The target was a YceI-like family protein from Croceibacter, and the sequence used may represent a single domain of it. The binding site was made up mainly of β-strand and loop residues, with a small contribution from a helix. The binder was a nanobody (VHH) of 114 residues, numbered sequentially along the chain rather than by an antibody scheme. All structures and outcomes described here were predicted by computation, and none was checked by experiment.

Target sequence: MYDLDTDESLLNWKSDYVFKIAGHHGFVKFNDGKLITINGNITGGHFTIDMTTIENVDGGYNEGLVSHLKNEDFFDIYKYPTAYIEFTNVVYNKSINEHLIDAMLTIKDVSKPVKFTAKADGTDNTMTARFKIDRSRWQINYNHDLKDSTISEAVEFNVYLKFK

Starting nanobody sequence: DVQLQESGGGLVQAGGSLRLSCAASGSISSLNIVGWWRQAPGKEREFVARILRNGKILLADSVKGRFTISIDSAENTLALQMNRLKPEDTAVYYCFAFRGRSYWGQGTQVTVSS

Co-folded model of the target and the binder:
């Protein structure tokens, strides 16, 4: 069992506009996390995400965008300050050195299953993953601009986990 | 479902102390996160302190050295000991828990006078 190094770990998020216009990206930090191992094999994990740390980084800090991300338009972090992911199944594919992970992802107190692949590095004690979600599954339905600048429902995550 | 009930709020002079308590309907030790948030008039609710299930404690910078958070396993309560209180600590203090979803108490008023 490995404890997450929250200072060295980061969850990067990215969302684009529907009509192939570059959107927004940023990061969020973890509260805590554990990777569960049996005989050196990854069998589980659980991670809590500190939604109050969400930031945009697309060419500079955008206070207006961050305000929308934090309020009821998006994440409503004042009611739901914690997101959570718990692995429900882990299958290791030795031929490509990847883990197929089934998990439950909780955002805004809404829990939905997700599936993704991750690479673990036992020498560096790291794990990385990249996956997309449909934010509408978590009732994140912000589309304040009804013209052509609609934000895509797909949110891409790039996850870097360092363990102690 | 977890139900949370705060107590111990009140009026106190600057430099004084208060101890807040939060009773939970289920076992506190089974919760992933337990903690305290506060909301001053005209401001958004803000983080004060939390204990993770593994016992790791996190405190907001504004309260480090003055506030202590703890669990009383025998009473199944979460406590916030607040020392050297300042007028800027005046707020409604909410007990918070997370286990699969967020749980909030009703809040207890803390008022610190000069």
């Amino acid at each position: 069992m490995y404890d997450l190094d929250t200072d060295e770990s980061l969850l990067n998020w990215k969302s684009d506009y529907v009509f192939k216009i570059a959107g927004h990206h940023g990061f969020v930090k973890f509260n805590d996390g554990k990777l569960i191992t049996i005989n050196g094999n990854i069998t589980g994990g659980h991670f809590t995400i500190d939604m109050t740390t969400i930031e945009n980084v697309d060419g500079g800090y955008n206070e207006g965008l961050v305000s929308h991300l934090k309020n009821e338009d998006f994440f409503d972090i004042y009611k739901y300050p914690t997101a959570y992911i718990e692995f429900t199944n882990v299958v290791y594919n030795k031929s490509i050195n990847e883990h197929l992970i089934d998990a439950m992802l909780t955002i805004k107190d809404v829990s939905k299953p997700v599936k993704f692949t991750a690479k673990a590095d036992g020498t560096d004690n790291t794990m990385t993953a990249r996956f997309k979600i449909d934010r509408s599954r978590w009732q994140i339905n912000y589309n304040h601009d009804l013209k052509d600048s609609t934000i895509s429902e797909a949110v891409e995550f790039n996850v870097y986990l360092k363990f102690k | 479902d977890v139900q949370l009930q705060e107590s111990g709020g009140g009026l106190v002079q600057a430099g004084g102390s208060l101890r807040l308590s939060c009773a939970a309907s289920g076992s506190i030790s089974s919760l992933n996160i337990v903690g305290w948030w506060r909301q001053a008039p005209g401001k958004e609710r803000e983080f004060v302190a939390r204990i993770l299930r593994n016992g790791k404690i996190l405190l907001a910078d504004s309260v480090k050295g003055r506030f202590t958070i703890s669990i009383d396993s025998a009473e199944n309560t979460l406590a916030l000991q607040m020392n050297r209180l300042k007028p800027e600590d005046t707020a409604v203090y909410y007990c918070f828990a997370f286990r699969g979803r967020s749980y909030w108490g009703q809040g207890t008023q803390v008022t610190v006078s000069s």

In the starting model, the nanobody's CDR3 lay against target Pro81, Thr82, Tyr84 and Asp109, while CDR2 met target Asn31 and Asp32. From the framework, Trp37 packed against target Thr52 and Pro81, Glu44 against target Tyr78, and Trp104 against Pro81, with a hydrogen bond to the backbone of target Lys79. Each candidate was made from the running best, initially this design, and compared with it. Substituted residues always belong to the nanobody.

The first candidate changed Arg101 to Thr in CDR3, where the arginine had packed against target Asp109. Set against the running best, it was predicted to be a far weaker binder. No reliable bound structure emerged. A short, β-branched threonine may have been unable to cover the aspartate as the longer side chain had.

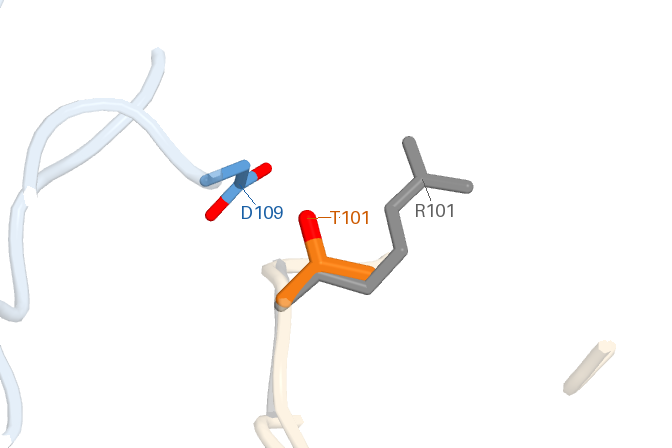
Arg101 to Thr beside target Asp109, overlaid on the earlier pose, with the old side chain in gray, the new one in orange and target residues in blue. Each close-up shows one of several predicted models, with close polar atoms joined by dashes; the discussion ignores those that don't recur across predictions.

The neighboring Ser102, which hydrogen-bonded to target Asp109 through both backbone and side chain, was changed to Glu. The probable effect on binding was a large impairment, and the complex could not be modelled with confidence. Glutamate is longer than serine and would have brought a negative charge up to the aspartate, so both size and charge may have counted against it.

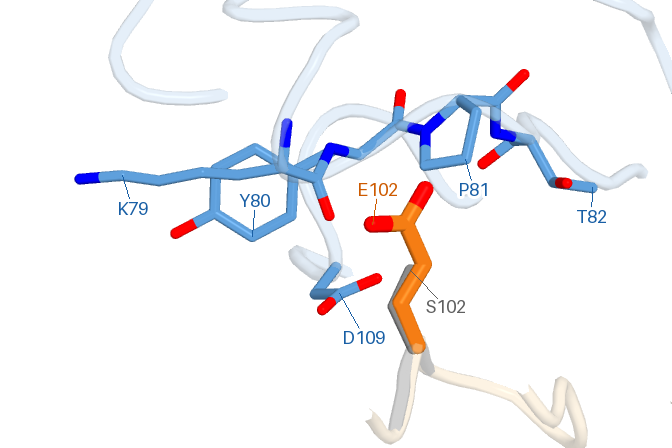
Ser102 to Glu, overlaid on the earlier pose, with target Lys79 to Thr82 and Asp109.

Another CDR3 candidate changed Gly100 to His, at a position that had only grazed target Thr106 and Ser111. The prediction was for better binding, and this became the running best. The histidine packed against target Tyr84, although the nanobody's Arg50 lost its hydrogen bond to target Asn31. The gain probably came from supplying a side chain to cover the tyrosine ring, which glycine could not do.

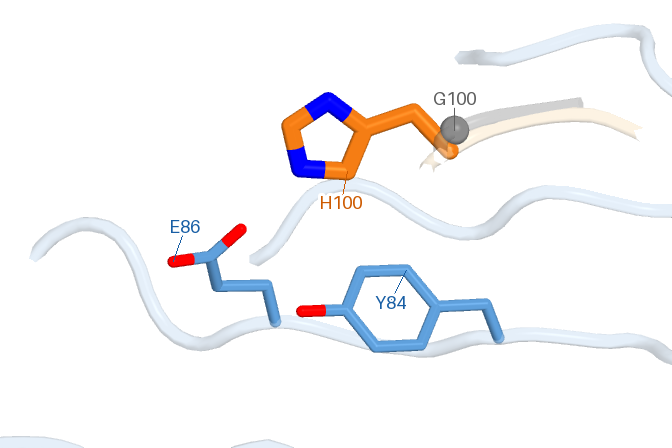
Gly100 to His, with target Tyr84 and Glu86.

Three substitutions were then combined: Ile33 to Met in CDR1, and Phe98 to Tyr and His100 to Phe in CDR3. Ile33 had lightly touched target Asn31, Thr48 and Thr82, Phe98 had packed against target Thr82 and Tyr84, and His100 against Tyr84. The variant was expected to bind far more weakly than the running best. It yielded no dependable pose, and this candidate alone could not show which change was responsible.

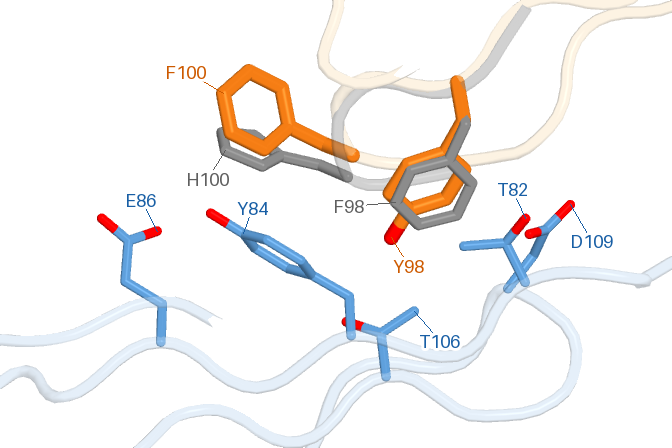
Phe98 to Tyr and His100 to Phe, overlaid on the earlier pose, with target Thr82, Tyr84, Glu86, Thr106 and Asp109.

The next candidate changed Ser102 to Arg, replacing the hydrogen-bonding partner of target Asp109 with a positively charged residue. A severe impairment was the probable result, with no convincing placement on the target. Since long side chains of either charge had now fared badly, limited room at this position seemed a likelier explanation than electrostatics alone.

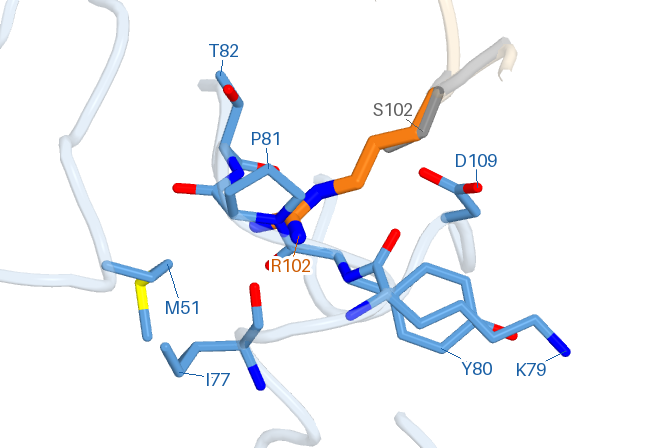
Ser102 to Arg, overlaid on the earlier pose, with target Met51, Ile77, Lys79 to Thr82 and Asp109.

In CDR2, Asn54 was changed to Arg, having made only marginal contact with target Asp32. The computed verdict was worse binding. The arginine packed against target Asp3 and formed a salt bridge with it, but also approached the like charge of target Lys34. Elsewhere, the nanobody's Arg50 regained its hydrogen bond to target Asn31 and paired with target Asp50. Repulsion from the lysine may have offset these gains, though the contacts did not fully explain the decline.

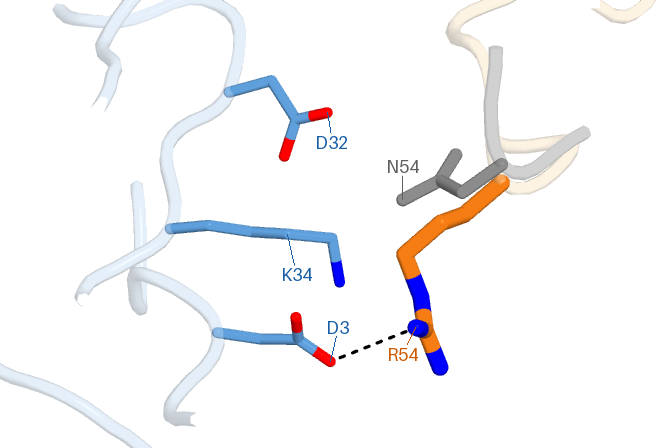
Asn54 to Arg, with target Asp3, Asp32 and Lys34.

A candidate spanning all three CDRs changed Asn32 to Thr, Arg50 to Thr and Phe96 to Trp. The nanobody's Asn32 had brushed target Thr48 and Tyr84, Arg50 had brushed target Asn31, and Phe96 had packed against target Pro81. Relative to the running best, this was a much weaker binder in the model, and its position on the target was uncertain. The larger ring may have crowded the proline, but the three effects could not be separated.

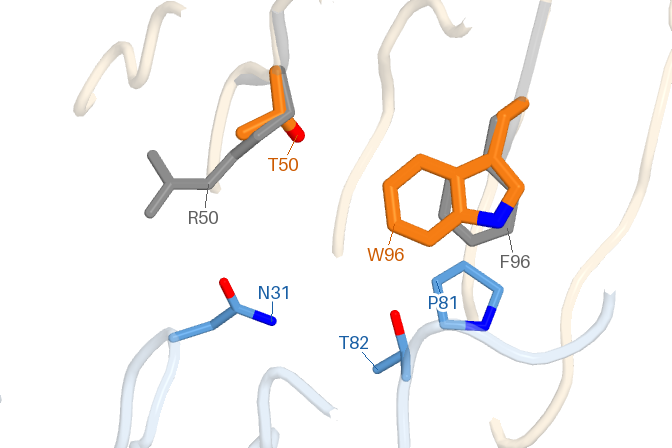
Phe96 to Trp and Arg50 to Thr, overlaid on the earlier pose, with target Asn31, Pro81 and Thr82.

Arg50 to Lys was then made alone, at the CDR2 position that lay in slight contact with target Asn31. It was a probable improvement and was carried forward with His100. The lysine hydrogen-bonded to Asn31 and formed a salt bridge with target Asp50, suggesting that its compact amino group fitted between them more readily than the broad guanidinium. Elsewhere, Trp37 lost its packing on target Thr52 and Leu52 its packing on target Asp32, while the nanobody's Lys56 was no longer close to the like charge of target Lys164, which may also have helped.

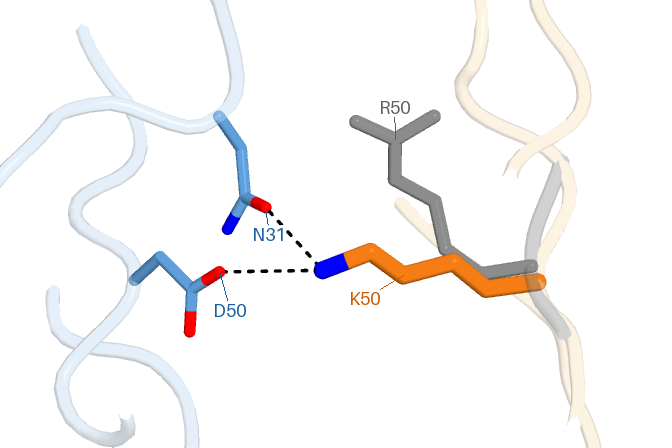
Arg50 to Lys, with target Asn31 and Asp50.

Also in CDR2, Leu52, which now packed against target Asn31, was changed to Val. The prediction showed essentially no difference, and leucine was retained. Valine kept the same packing, and the nanobody's Lys56 gained a hydrogen bond to target Thr6. A smaller aliphatic side chain was apparently sufficient here.

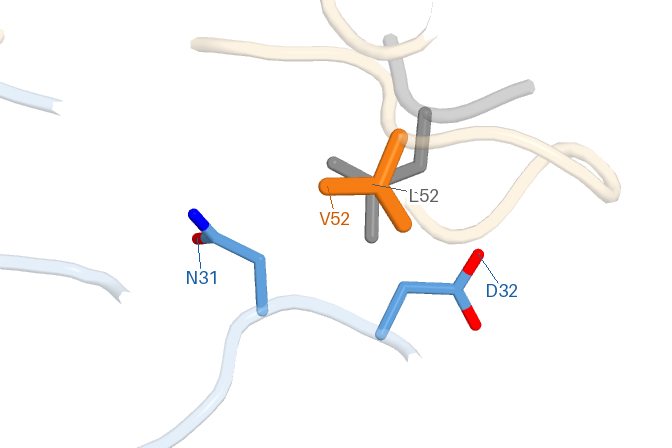
Leu52 to Val, with target Asn31 and Asp32.

The following candidate combined Lys56 to Gly in CDR2 with Phe98 to Trp and Ser102 to Asp. The lysine had only skimmed target Thr6, whereas Phe98 had rested on target Thr82 and Tyr84 and Ser102 had bonded to target Asp109. The variant was predicted to bind far more weakly than the running best and gave no trustworthy complex. Placing a carboxylate beside Asp109 and enlarging the ring at position 98 were both plausible causes, but neither was isolated.

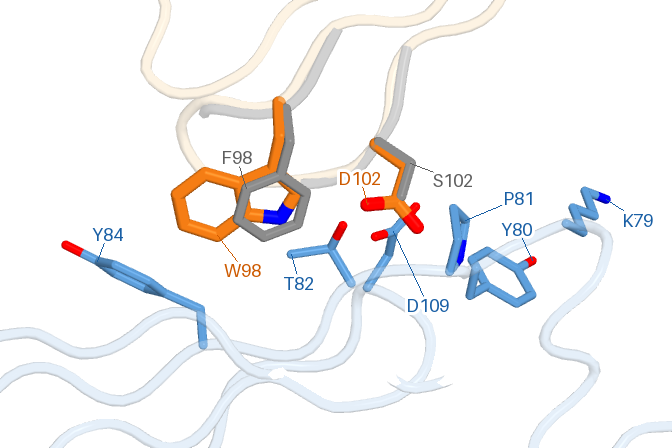
Phe98 to Trp and Ser102 to Asp, overlaid on the earlier pose, with target Lys79 to Thr82, Tyr84 and Asp109.

Phe98 to Tyr was next examined by itself, adding only a hydroxyl to the ring that packed against target Thr82 and Tyr84. The probable outcome was a major impairment, with no well-defined binding mode. The hydroxyl may have lacked either room or a hydrogen-bonding partner. This substitution could therefore have been enough to explain the earlier combination that contained it.

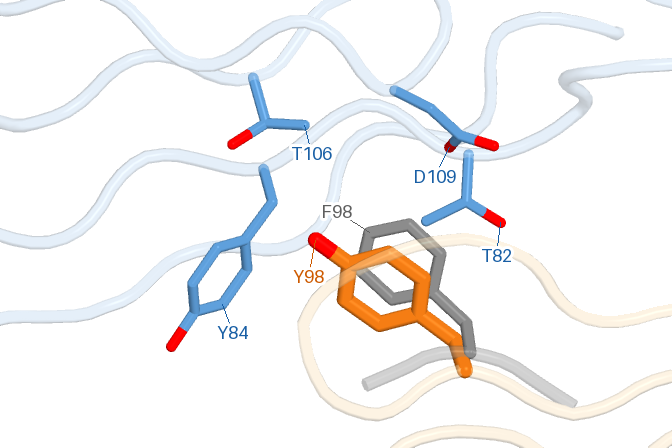
Phe98 to Tyr, overlaid on the earlier pose, with target Thr82, Tyr84, Thr106 and Asp109.

Leu52 to Gln placed a polar side chain where leucine had packed against target Asn31. The computed assessment was worse binding. Glutamine nevertheless hydrogen-bonded to the backbone of Asn31 and packed against both it and target Asp32. Given that valine was tolerated, the new bond may not have repaid the cost of removing water from a flexible amide.

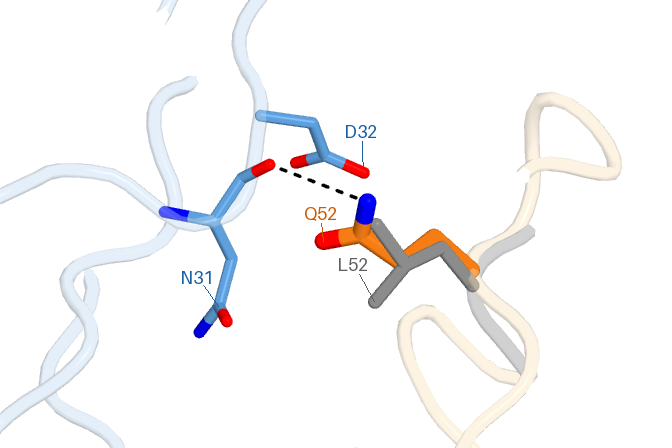
Leu52 to Gln, with target Asn31 and Asp32.

Ile33 to Asn, Phe98 to Leu and Arg101 to Lys were then made together. In the running best, Ile33 packed against target Asn31, Phe98 against target Thr82 and Tyr84, and Arg101 against target Asp109, with which it also formed a salt bridge. The variant was modelled as a far weaker binder and could not be placed reliably. Loss of the aromatic ring was a reasonable suspect, although the other substitutions may have contributed.

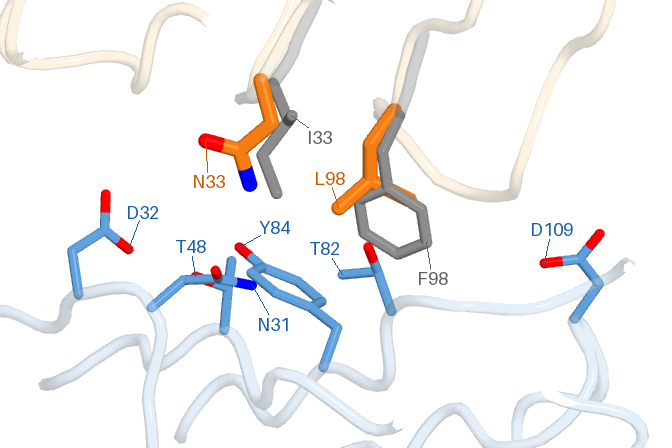
Phe98 to Leu and Ile33 to Asn, overlaid on the earlier pose, with target Asn31, Asp32, Thr48, Thr82, Tyr84 and Asp109.

His100 to Leu exchanged the ring lying against target Tyr84 for an aliphatic group. The change was probably neutral for binding, and histidine was kept. Leucine also packed against the tyrosine, which suggested that covering it mattered more than aromaticity or hydrogen bonding.

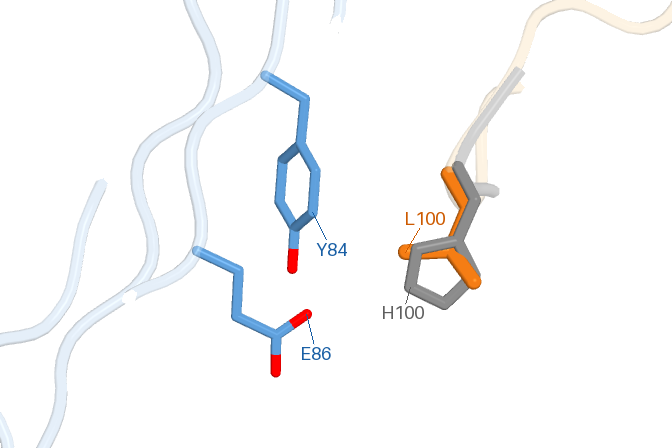
His100 to Leu, with target Tyr84 and Glu86.

Ser102 to Met put an uncharged, flexible side chain in place of the hydroxyl bonded to target Asp109. Binding was predicted to be much worse, and no credible pose was found. Methionine could not replace the side-chain hydrogen bond and, like glutamate and arginine, was probably too long for the space.

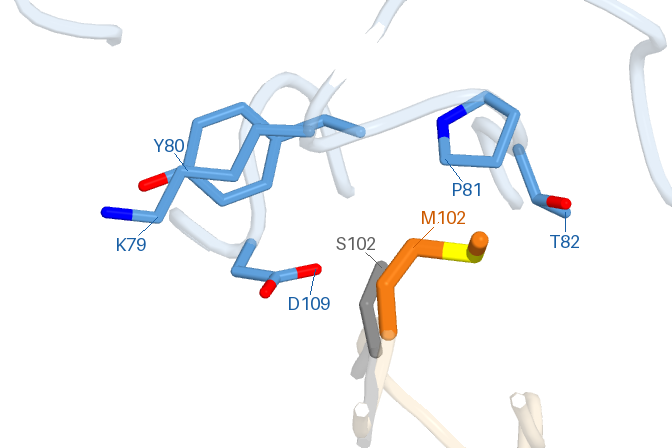
Ser102 to Met, overlaid on the earlier pose, with target Lys79 to Thr82 and Asp109.

Phe98 to Asn introduced a small amide where the ring had contacted target Thr82 and Tyr84. Compared with the running best, the variant was expected to be a far weaker binder, and its bound structure remained unresolved. Together with the tyrosine result, this pointed to a need for a well-fitted nonpolar surface.

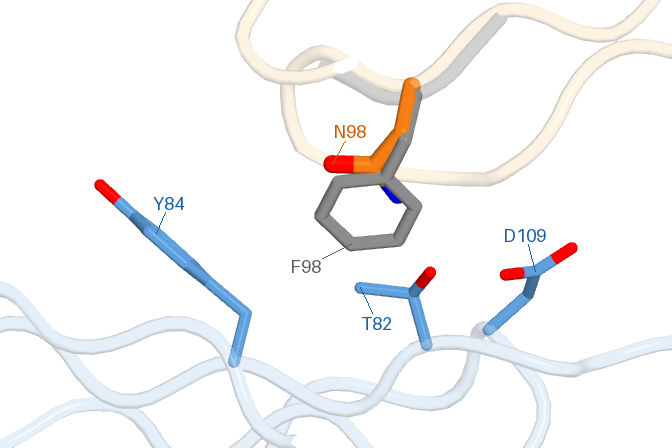
Phe98 to Asn, overlaid on the earlier pose, with target Thr82, Tyr84 and Asp109.

A further candidate changed Ile33 to Met, Leu52 to Met and Phe98 to Trp. Both aliphatic residues had packed against target Asn31, and the phenylalanine against target Thr82 and Tyr84. The probable effect was a large impairment. In the model, Met33 shifted to Thr82, Met52 stayed on Asn31, and Trp98 kept the phenylalanine's partners while also reaching target Thr106. These contacts did not account for the loss, though the bulkier ring may have strained the fit.

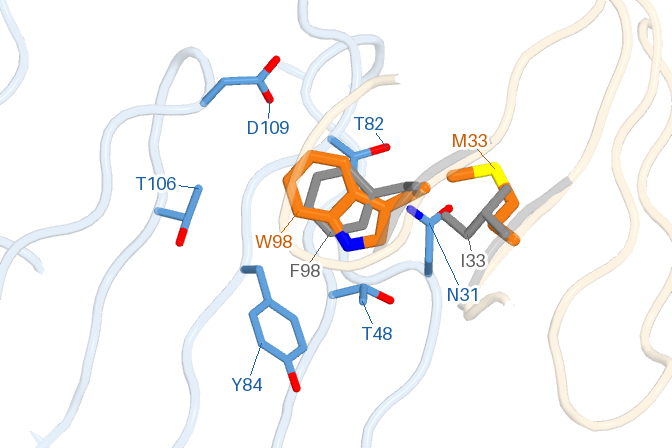
Phe98 to Trp and Ile33 to Met, with target Asn31, Thr48, Thr82, Tyr84, Thr106 and Asp109.

Ile33 to His, Arg101 to His and Ser102 to Asn were also combined. Ile33 had packed against target Asn31, while Arg101 had packed and formed a salt bridge with target Asp109, to which Ser102 was hydrogen-bonded. The prediction was for better binding, and the candidate became the running best. His33 packed against target Thr82 and hydrogen-bonded to it. His101 gave up the salt bridge but still covered Asp109 and bonded to its backbone. Asn102 preserved the serine's hydrogen bonds, added another to the backbone of Thr82, and packed against target Tyr80, Pro81, Thr82 and Asp109.

Elsewhere in this model, the nanobody's Asn32 gained a hydrogen bond to target Asp32, Trp37 returned to target Thr52, and Phe98 extended to target Thr48. A short, neutral amide seemed well suited to the confined position 102, but no single substitution could be credited with the improvement.

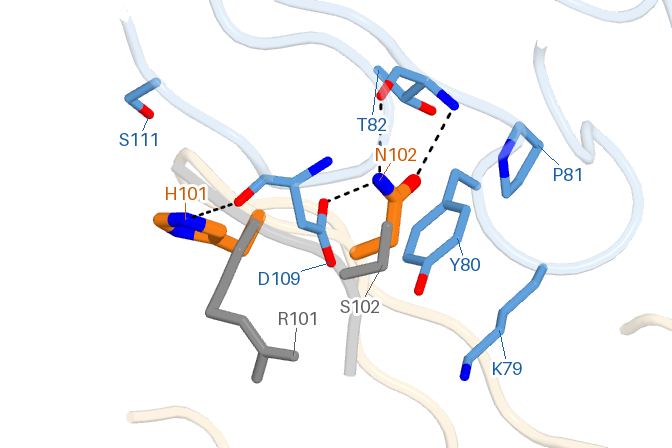
Ser102 to Asn and Arg101 to His, with target Lys79 to Thr82, Asp109 and Ser111.

That candidate was the best design overall, carrying His33, Lys50, His100, His101 and Asn102. It was predicted to bind far better than the starting nanobody, and its interface was modelled with confidence.

Final nanobody sequence: DVQLQESGGGLVQAGGSLRLSCAASGSISSLNHVGWWRQAPGKEREFVAKILRNGKILLADSVKGRFTISIDSAENTLALQMNRLKPEDTAVYYCFAFRHHNYWGQGTQVTVSS

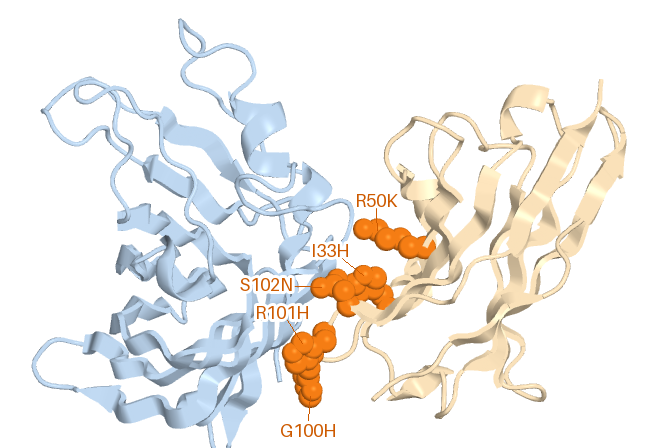
The final complex, with the target in pale blue, the nanobody in pale orange and the side chains that differ from the start as orange spheres.

Taken together, the predictions favored a binder whose CDR3 fitted closely against target Pro81, Thr82, Tyr84 and Asp109. They favored phenylalanine at position 98, where every candidate with a replacement fared far worse, and a side chain such as histidine or leucine at position 100 to cover Tyr84. Beside Asp109, they favored a short, neutral hydrogen-bonding residue at position 102, either serine or asparagine. Position 101 appeared to need a side chain able to lie against that aspartate, as arginine and histidine did. The two histidines at 33 and 101 and the asparagine at 102 were supported only as a set.

Around this core, the models favored lysine at position 50 to engage target Asn31 and Asp50, and leucine or valine at position 52. Trp37, Phe96 and Trp104 enclosed target Pro81 in the best design, although their roles were not tested individually. The predictions argued against long or acidic side chains at 102, polar or resized ones at 98, threonine at 101, glutamine at 52, and arginine at 54 near target Lys34. An added hydrogen bond or salt bridge was not in itself enough to improve predicted binding.